# Reading a minibinder interface, one step at a time

The target, a deazaflavin-dependent nitroreductase family protein: MTETPDFASLNDFNKNIVEEFRANAGVVGGPFEGRPLLLLHTTGAKSGEPRLAPLAYFHVDGKLIIIGSKAGADTNPDWVHNLRANPRAHIEIGTDAYDVVAREFSREERDEAYPKVVAEAPGFGEYQSKTSRVIPLFELARA

The starting design, a 93-residue minibinder: SEFHEMEIKVVRYLLAQLAKELGVSEEVVEDPEFEEALKKAKSVDELIRAMVENLRKYGEKEIIEEVQKIFENGKEEDLVEEAKKAFYDTGIF

Structure prediction before any mutation:
């Protein structure tokens, strides 16, 4: 039986981003131009398998922050679940790479920080308006 | 600026990657009807479906067998779901 074409570019979409990131000192162009990215290595909450995701990041009050916005969807991204289960992670940022411990902001910390993110990237305000989910923030602290 | 700007850029990027893999001309990402559909979209689902419809259009126009097989074999919804997964897995939104 002849199968339809594989959607390899979709299945490996993050792989292409990761390859460019590593080849270009942490910079990914094209649609991502102007969006600083890091690579987050987590442990799958259920599988225990290594996971890798490129993420936008921000500096807020001297802390390195990542945001579980998922474009305003009503569910958290997988990496939120992974970090909640195992807060030890590894990041690649620019040409640096080091271990971190992820700390989820309290609701009060989150509500104080989120407007500062929106000031730098207004689209994140739009994401919060699309959902009743309180979009979580995580600090990534060097281990 | 427009509230969908980054989402539209990523959807164009996905279409460009699919076109390259499937042998569809690069003109697919510059189609005026596609651009209008992206600007009117109110959800990620609508953005992705606009992408898929534009791929179908060019697959038919350019007689691209691999694209035609996707739609002839009823795999349109599989493509939509895979593209939505790729979109959400970027982590930049």
């Amino acid at each position: 039986m002849t199968e339809t074409p594989d959607f390899a570019s979709l299945n490996d979409f993050n792989k292409n981003i990761v390859e460019e990131f590593r080849a270009n000192a942490g910079v990914v162009g094209g649609p991502f131009e102007g969006r600083p990215l890091l690579l987050l290595h987590t442990t799958g909450a259920k599988s225990g398998e290594p996971r890798l995701a490129p993420l936008a990041y921000f500096h807020v009050d001297g802390k390195l922050i990542i945001i579980g916005s998922k474009a305003g969807a009503d569910t958290n991204p997988d990496w939120v679940h992974n970090l909640r289960a195992n807060p030890r992670a590894h990041i690649e940022i620019g040409t640096d790479a080091y271990d971190v411990v992820a700390r989820e902001f309290s609701r009060e910390e989150r509500d104080e920080a989120y407007p500062k993110v929106v000031a730098e990237a207004p689209g994140f305000g739009e994401y919060q308006s699309k959902t009743s989910r309180v979009i979580p923030l995580f600090e990534l602290a060097r281990a | 600026s427009e509230f969908h700007e980054m989402e539209i850029k990523v959807v164009r990027y996905l279409l460009a990657q699919l076109a390259k893999e499937l042998g569809v001309s690069e003109e697919v990402v510059e189609d005026p009807e596609f651009e209008e559909a992206l600007k009117k979209a109110k959800s990620v689902d609508e953005l992705i479906r606009a992408m898929v419809e534009n791929l179908r259009k060019y697959g038919e126009k350019e007689i691209i067998e691999e694209v035609q097989k996707i739609f002839e074999n009823g795999k349109e919804e599989d493509l939509v779901e895979e593209a939505k997964k790729a979109f959400y897995d970027t982590g930049i939104f």

The target site includes an N-terminal stretch bearing P5, F7, S9, L10 and F13, a loop with P31, F32 and R35, strand residues L37 and A53 to A56, the S69 to A71 loop, and a helix carrying Y127. The binder meets it with helices 1, 5 and 6 and its C-terminal tail. All structures and binding changes here are computed predictions, not laboratory measurements.

Each step mutates the reference, meaning the best design so far, which is initially the starting design.

## Step 1: M6W, Y13W and D89L

In binder helix 1, M6 touches target R35 and Y13 touches target F13 and P31, while in helix 6 the D89 backbone hydrogen-bonds to target N14. What do M6W, Y13W and D89L do together?

The design is predicted to bind worse. The mutated positions keep those contacts, and W13 adds target I17 and F32, but binder F3 loses target K130 and binder I70 loses target P5. Extra bulk may shift the fit, though no single mutation can be blamed.

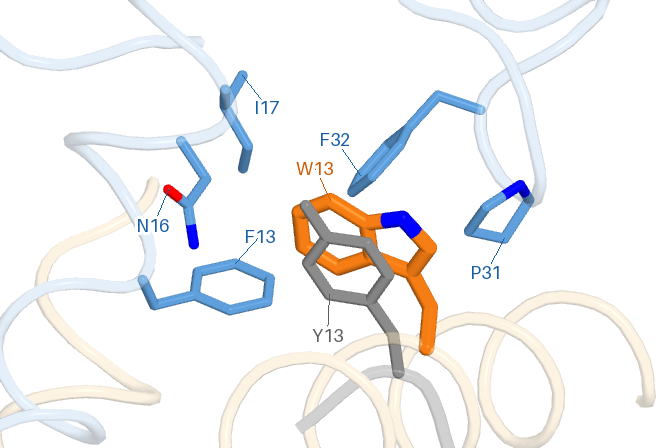
Y13W, with the old side chain gray, the new one orange, and target F13, N16, I17, P31 and F32 blue. Here and below, any dashes link polar atoms that lie close in one sampled model; some don't hold up in repeat predictions, and the text doesn't count them.

## Step 2: E66V, D89I and G91L

Binder E66, in helix 5, rests on target P5, and the backbones of binder D89 and G91 bond to target N14 and A56 respectively. How do E66V, D89I and G91L fare?

They are predicted to diminish binding greatly, and the binder can no longer be placed reliably. Leucine may crowd the tail where glycine fits, but the three effects cannot be separated.

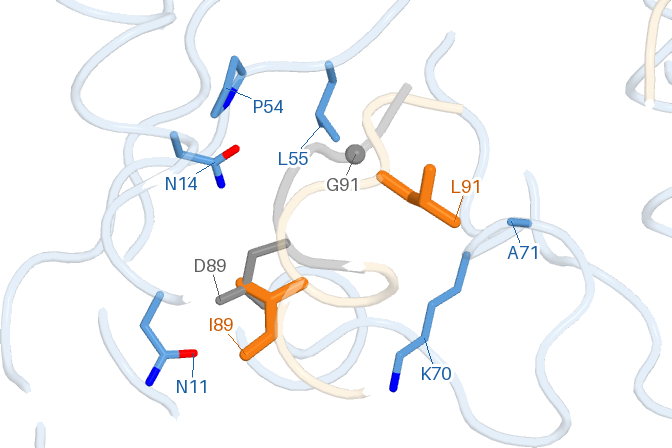
G91L and D89I with target N14, P54, L55 and K70.

## Step 3: K9W, E82S and F93W

Binder K9 touches target P31, and binder E82 touches target F7. The binder's terminal F93 lies against target A71 and Y127, its backbone bonding to S69 and A71. What follows from K9W, E82S and F93W?

By the model, binding is far less likely, and the arrangement is uncertain. One possibility is that tryptophan is too large for the space F93 occupies, although either other mutation could contribute.

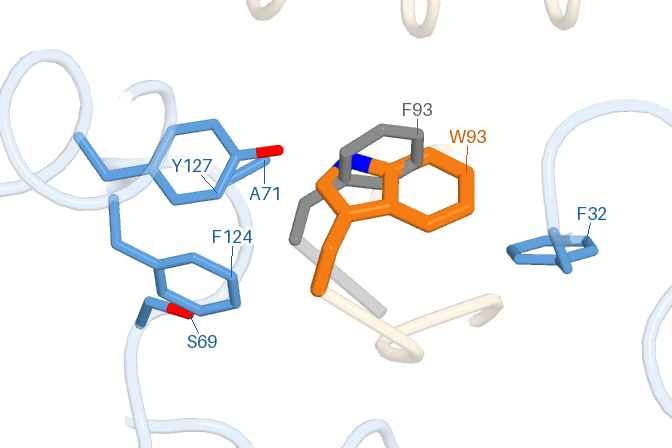
F93W with target F32, S69, A71, F124 and Y127.

## Step 4: E21Y

Binder E21, in helix 1, touches target A8 and S9 and hydrogen-bonds to the serine's backbone and side chain. What does E21Y do?

It is predicted to diminish binding. No dependable structure emerges, but tyrosine probably cannot reproduce the way a carboxylate accepts those hydrogen bonds.

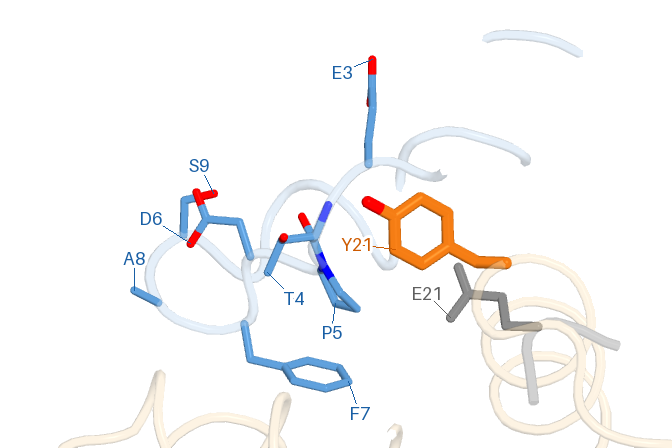
E21Y with target D6, F7, A8 and S9.

## Step 5: E7D

Binder E7, in helix 1, only grazes target Y127 and K130. What happens when E7D keeps the charge but shortens the side chain?

The design is predicted to bind much worse, with no trustworthy placement. Glutamate's reach may matter, or aspartate may weaken the helix; the light contacts alone do not explain so large a loss.

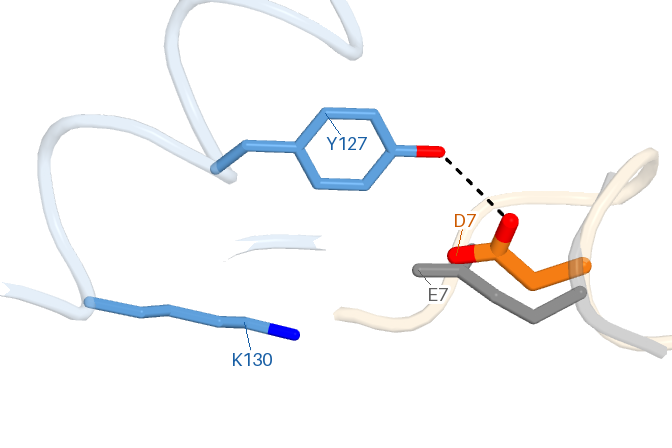
E7D with target Y127 and K130.

## Step 6: E66M

Binder E66 sets a charged side chain against target P5. How does the nonpolar replacement E66M compare?

Predicted binding is about the same, so the reference stays. Methionine touches target P5 and F7, while binder L22 loses its contact with that proline. The charge here seems dispensable.

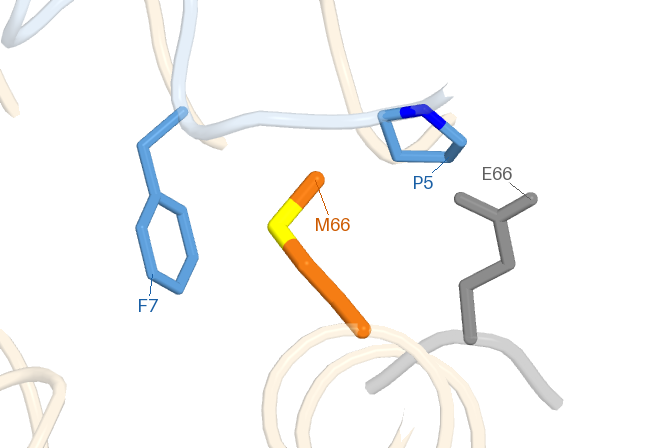
E66M with target P5 and F7, the old binder overlaid on the new pose.

## Step 7: E21F

Binder E21 hydrogen-bonds to target S9 and touches A8. What is the effect of E21F, a ring with no polar group?

The design is less likely to bind, by the model. F21 still touches target S9 but forms no hydrogen bond, and the distant backbone bond between binder G91 and target A56 disappears. As with tyrosine, losing the carboxylate is the likely cost.

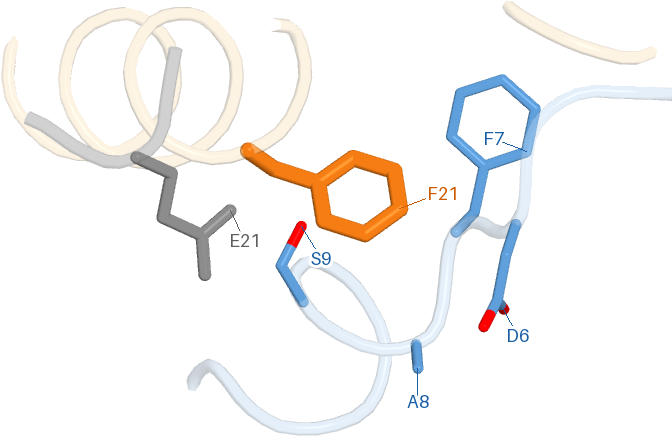
E21F with target D6, F7, A8 and S9.

## Step 8: A83R

Binder A83, in helix 6, sits against target L10. What comes of the long, charged side chain in A83R?

The design is predicted to bind about as well, and the mutation is not kept. Arginine hydrogen-bonds to the backbone of target N11, but binder positions 83 and 86 both lose target L10. The gains and losses may cancel.

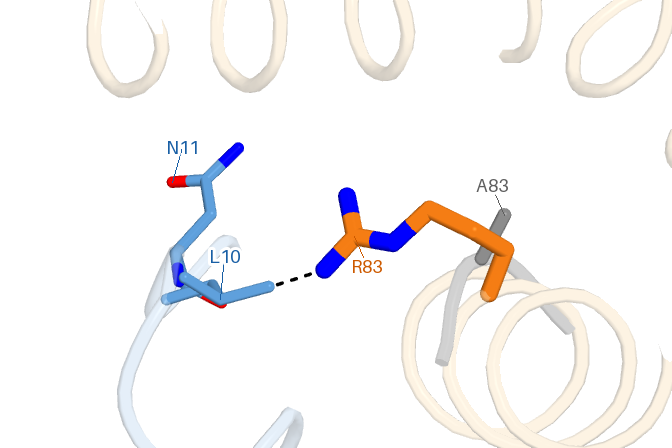
A83R with target L10 and N11.

## Step 9: A86D

A turn further along, binder A86 touches target L10 and F13. How does A86D fare?

It is predicted to diminish binding sharply, leaving the binder's position unresolved. Burying a charge against leucine and phenylalanine would strip it of water without supplying a partner, which probably explains the loss.

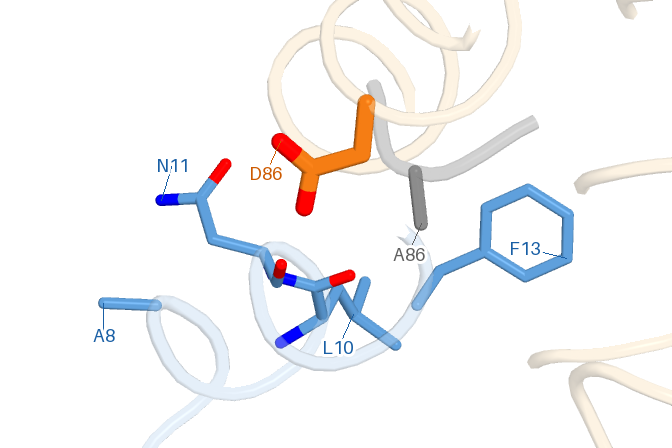
A86D with target A8, L10, N11 and F13.

## Step 10: I70V

Binder I70, in helix 5, lies against target P5 and F7. What happens when I70V removes one carbon?

The design is predicted to bind worse. Valine loses both partners and merely brushes target T4. Although binder F71 now meets target F7, isoleucine's reach appears useful on this nonpolar patch.

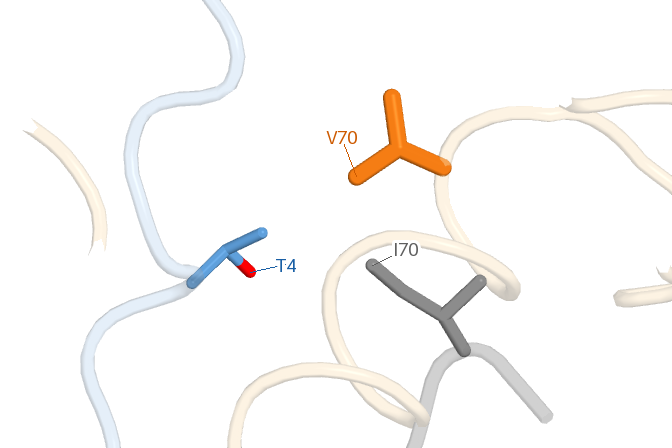
I70V with target T4, the old binder overlaid on the new pose.

## Step 11: E21L

Binder E21 offers a polar tip to target S9, beside A8. How does E21L, similar in size but nonpolar, compare?

By the model, binding is less likely. Leucine contacts target F7 instead, and the hydrogen bonds are gone. With tyrosine, phenylalanine and leucine all falling short, the bonds to S9 seem worth more than added nonpolar surface.

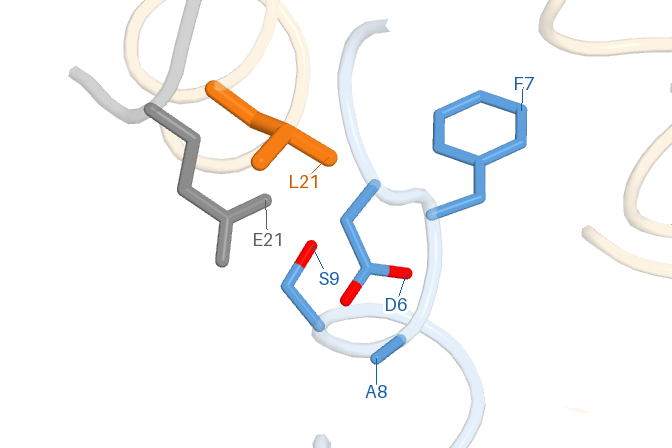
E21L with target D6, F7, A8 and S9.

## Step 12: L14I

Binder L14, in helix 1, leans on target F13. What does L14I do by moving the side chain's branch point?

It is predicted to diminish binding. I14 retains target F13, but binder A83 loses target L10 and binder G91 loses its bond to target A56. Branching next to the backbone may alter how the helices sit.

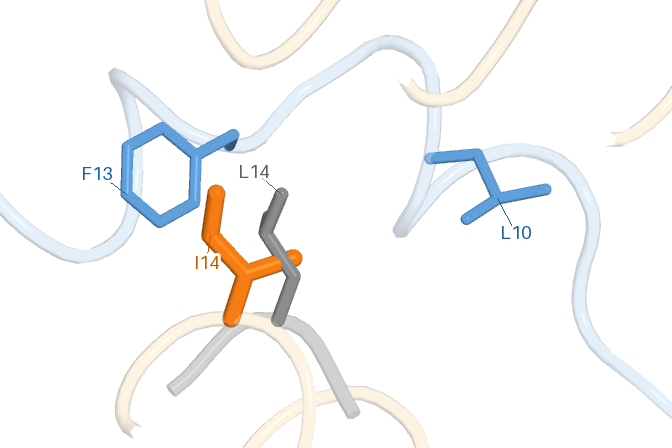
L14I with target L10 and F13.

## Step 13: G91N

In the binder's tail, G91 bonds backbone to backbone with target A56. What happens when G91N adds a side chain?

The design is predicted to bind worse. Asparagine reaches target A53, L55 and W79, but the backbone bond is lost. Glycine probably lets the tail approach the strand closely, which also fits step 2.

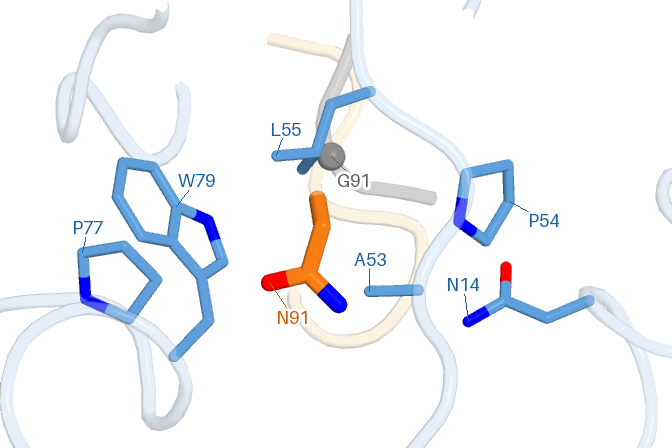
G91N with target A53, P54, L55 and W79.

## Step 14: D78A

Binder D78, in helix 6, makes only faint contact with target F7. What is the effect of D78A?

It is predicted to boost binding, and this design becomes the reference. Alanine settles against target P5, while binder F3 trades target E126 and K130 for G123 and F124. A small, helix-favoring residue plausibly suits the nonpolar P5 and F7 surface better than a carboxylate does.

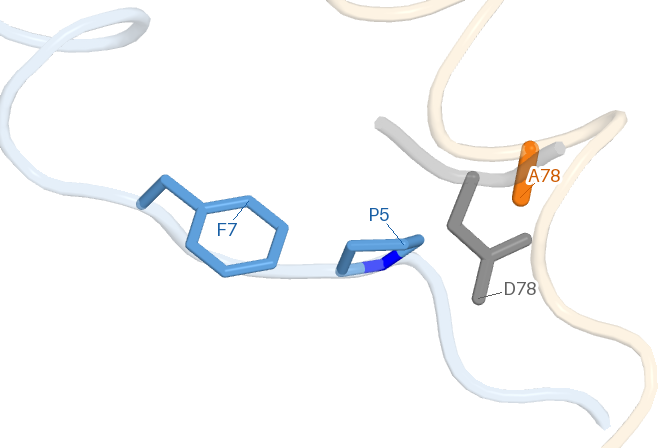
D78A with target P5 and F7.

## Step 15: V10A, Q17L and K75D

In the new reference, binder V10 touches target F13, P31 and F32, and the backbone of binder Q17 bonds to target S9. Binder K75, in helix 6, bonds to the backbone of target E3. How do V10A, Q17L and K75D fare?

The design is predicted to bind better, and all three are carried forward. A10 retains only target F32, L17 keeps the backbone bond and adds target D12 and F13, and D75 just skims target P5. Leucine covering F13 may help, as may the room alanine leaves, but neither is tested alone.

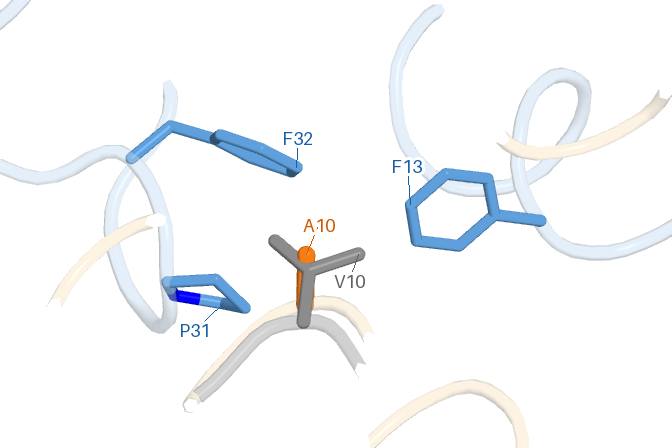
V10A with target F13, P31 and F32.

## Step 16: Y13E

Binder Y13 now touches target F13 and P31 and hydrogen-bonds to target N16. What follows from Y13E?

The design is more likely to bind, by the model, and becomes the reference. Glutamate keeps only target F13, while binder F3 gains target R35 and F124 and binder L14 gains target L10. Removing the ring may let helix 1 settle differently, though the contacts give no clear explanation.

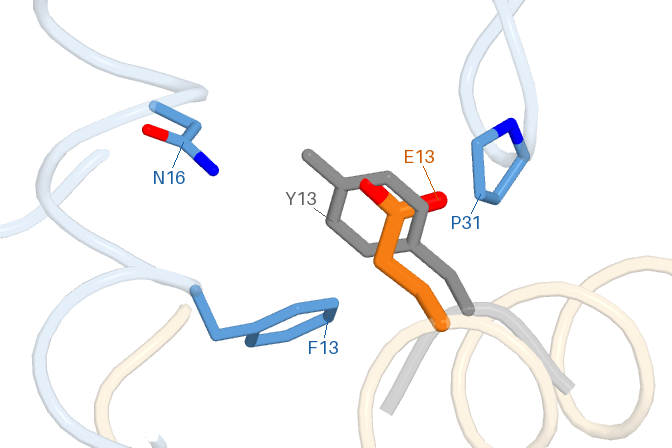
Y13E with target F13, N16 and P31.

## Step 17: E7I, L17R and I92V

Binder E7 now hydrogen-bonds to target Y127, binder L17 covers target S9, D12 and F13, and the tail's I92 touches target F32 and L37. What do E7I, L17R and I92V do together?

They are predicted to diminish binding severely, with no reliable complex, so the reference stands. A lost hydrogen bond, a charge beside target F13 and a smaller tail side chain could each contribute.

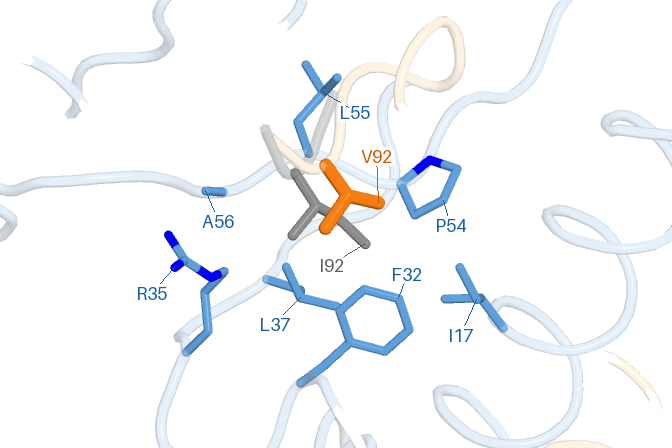
I92V with target I17, F32, L37 and A56.

## The final design

The best design comes from step 16. It carries V10A, Y13E, Q17L, K75D and D78A, and is predicted to bind far better than the start, with a confidently modelled interface.

Its sequence: SEFHEMEIKAVRELLALLAKELGVSEEVVEDPEFEEALKKAKSVDELIRAMVENLRKYGEKEIIEEVQKIFENGDEEALVEEAKKAFYDTGIF

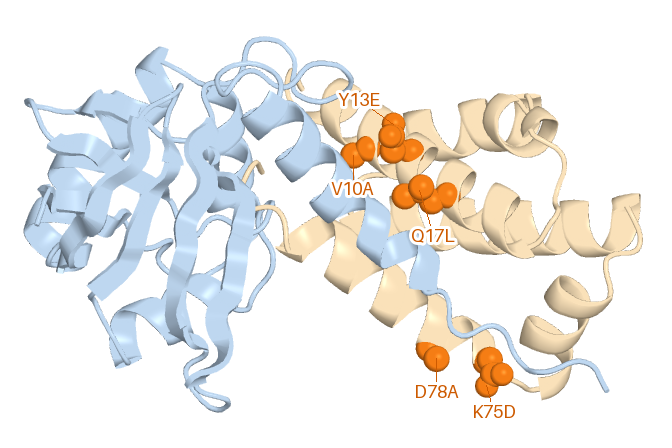
The final complex, with the target pale blue, the binder pale orange, and side chains that differ from the start as orange spheres.

## What this target wants

The predictions favor nonpolar cover for target P5, F7, L10 and F13. The binder supplies it with leucines at 14, 17 and 18, isoleucine at 70, and alanines at 78 and 86, although the evidence for L17 is shared with A10 and D75. They also favor glutamate at binder 21 and 7, hydrogen-bonding to target S9 and Y127 respectively, and glutamate over tyrosine at binder 13.

In the binder's tail, the favored arrangement has G91 bonding to the target strand at P54 and A56, I92 against target F32 and L37, and F93 beside target A71 and Y127. The last two are never mutated alone, so their exact needs are less certain.

Binder positions 66 and 83 appear to tolerate some change. The predictions argue against a nonpolar or aromatic residue at binder 21, aspartate at 7 or 86, isoleucine at 14, a shorter side chain at 70, and replacing the glycine at 91.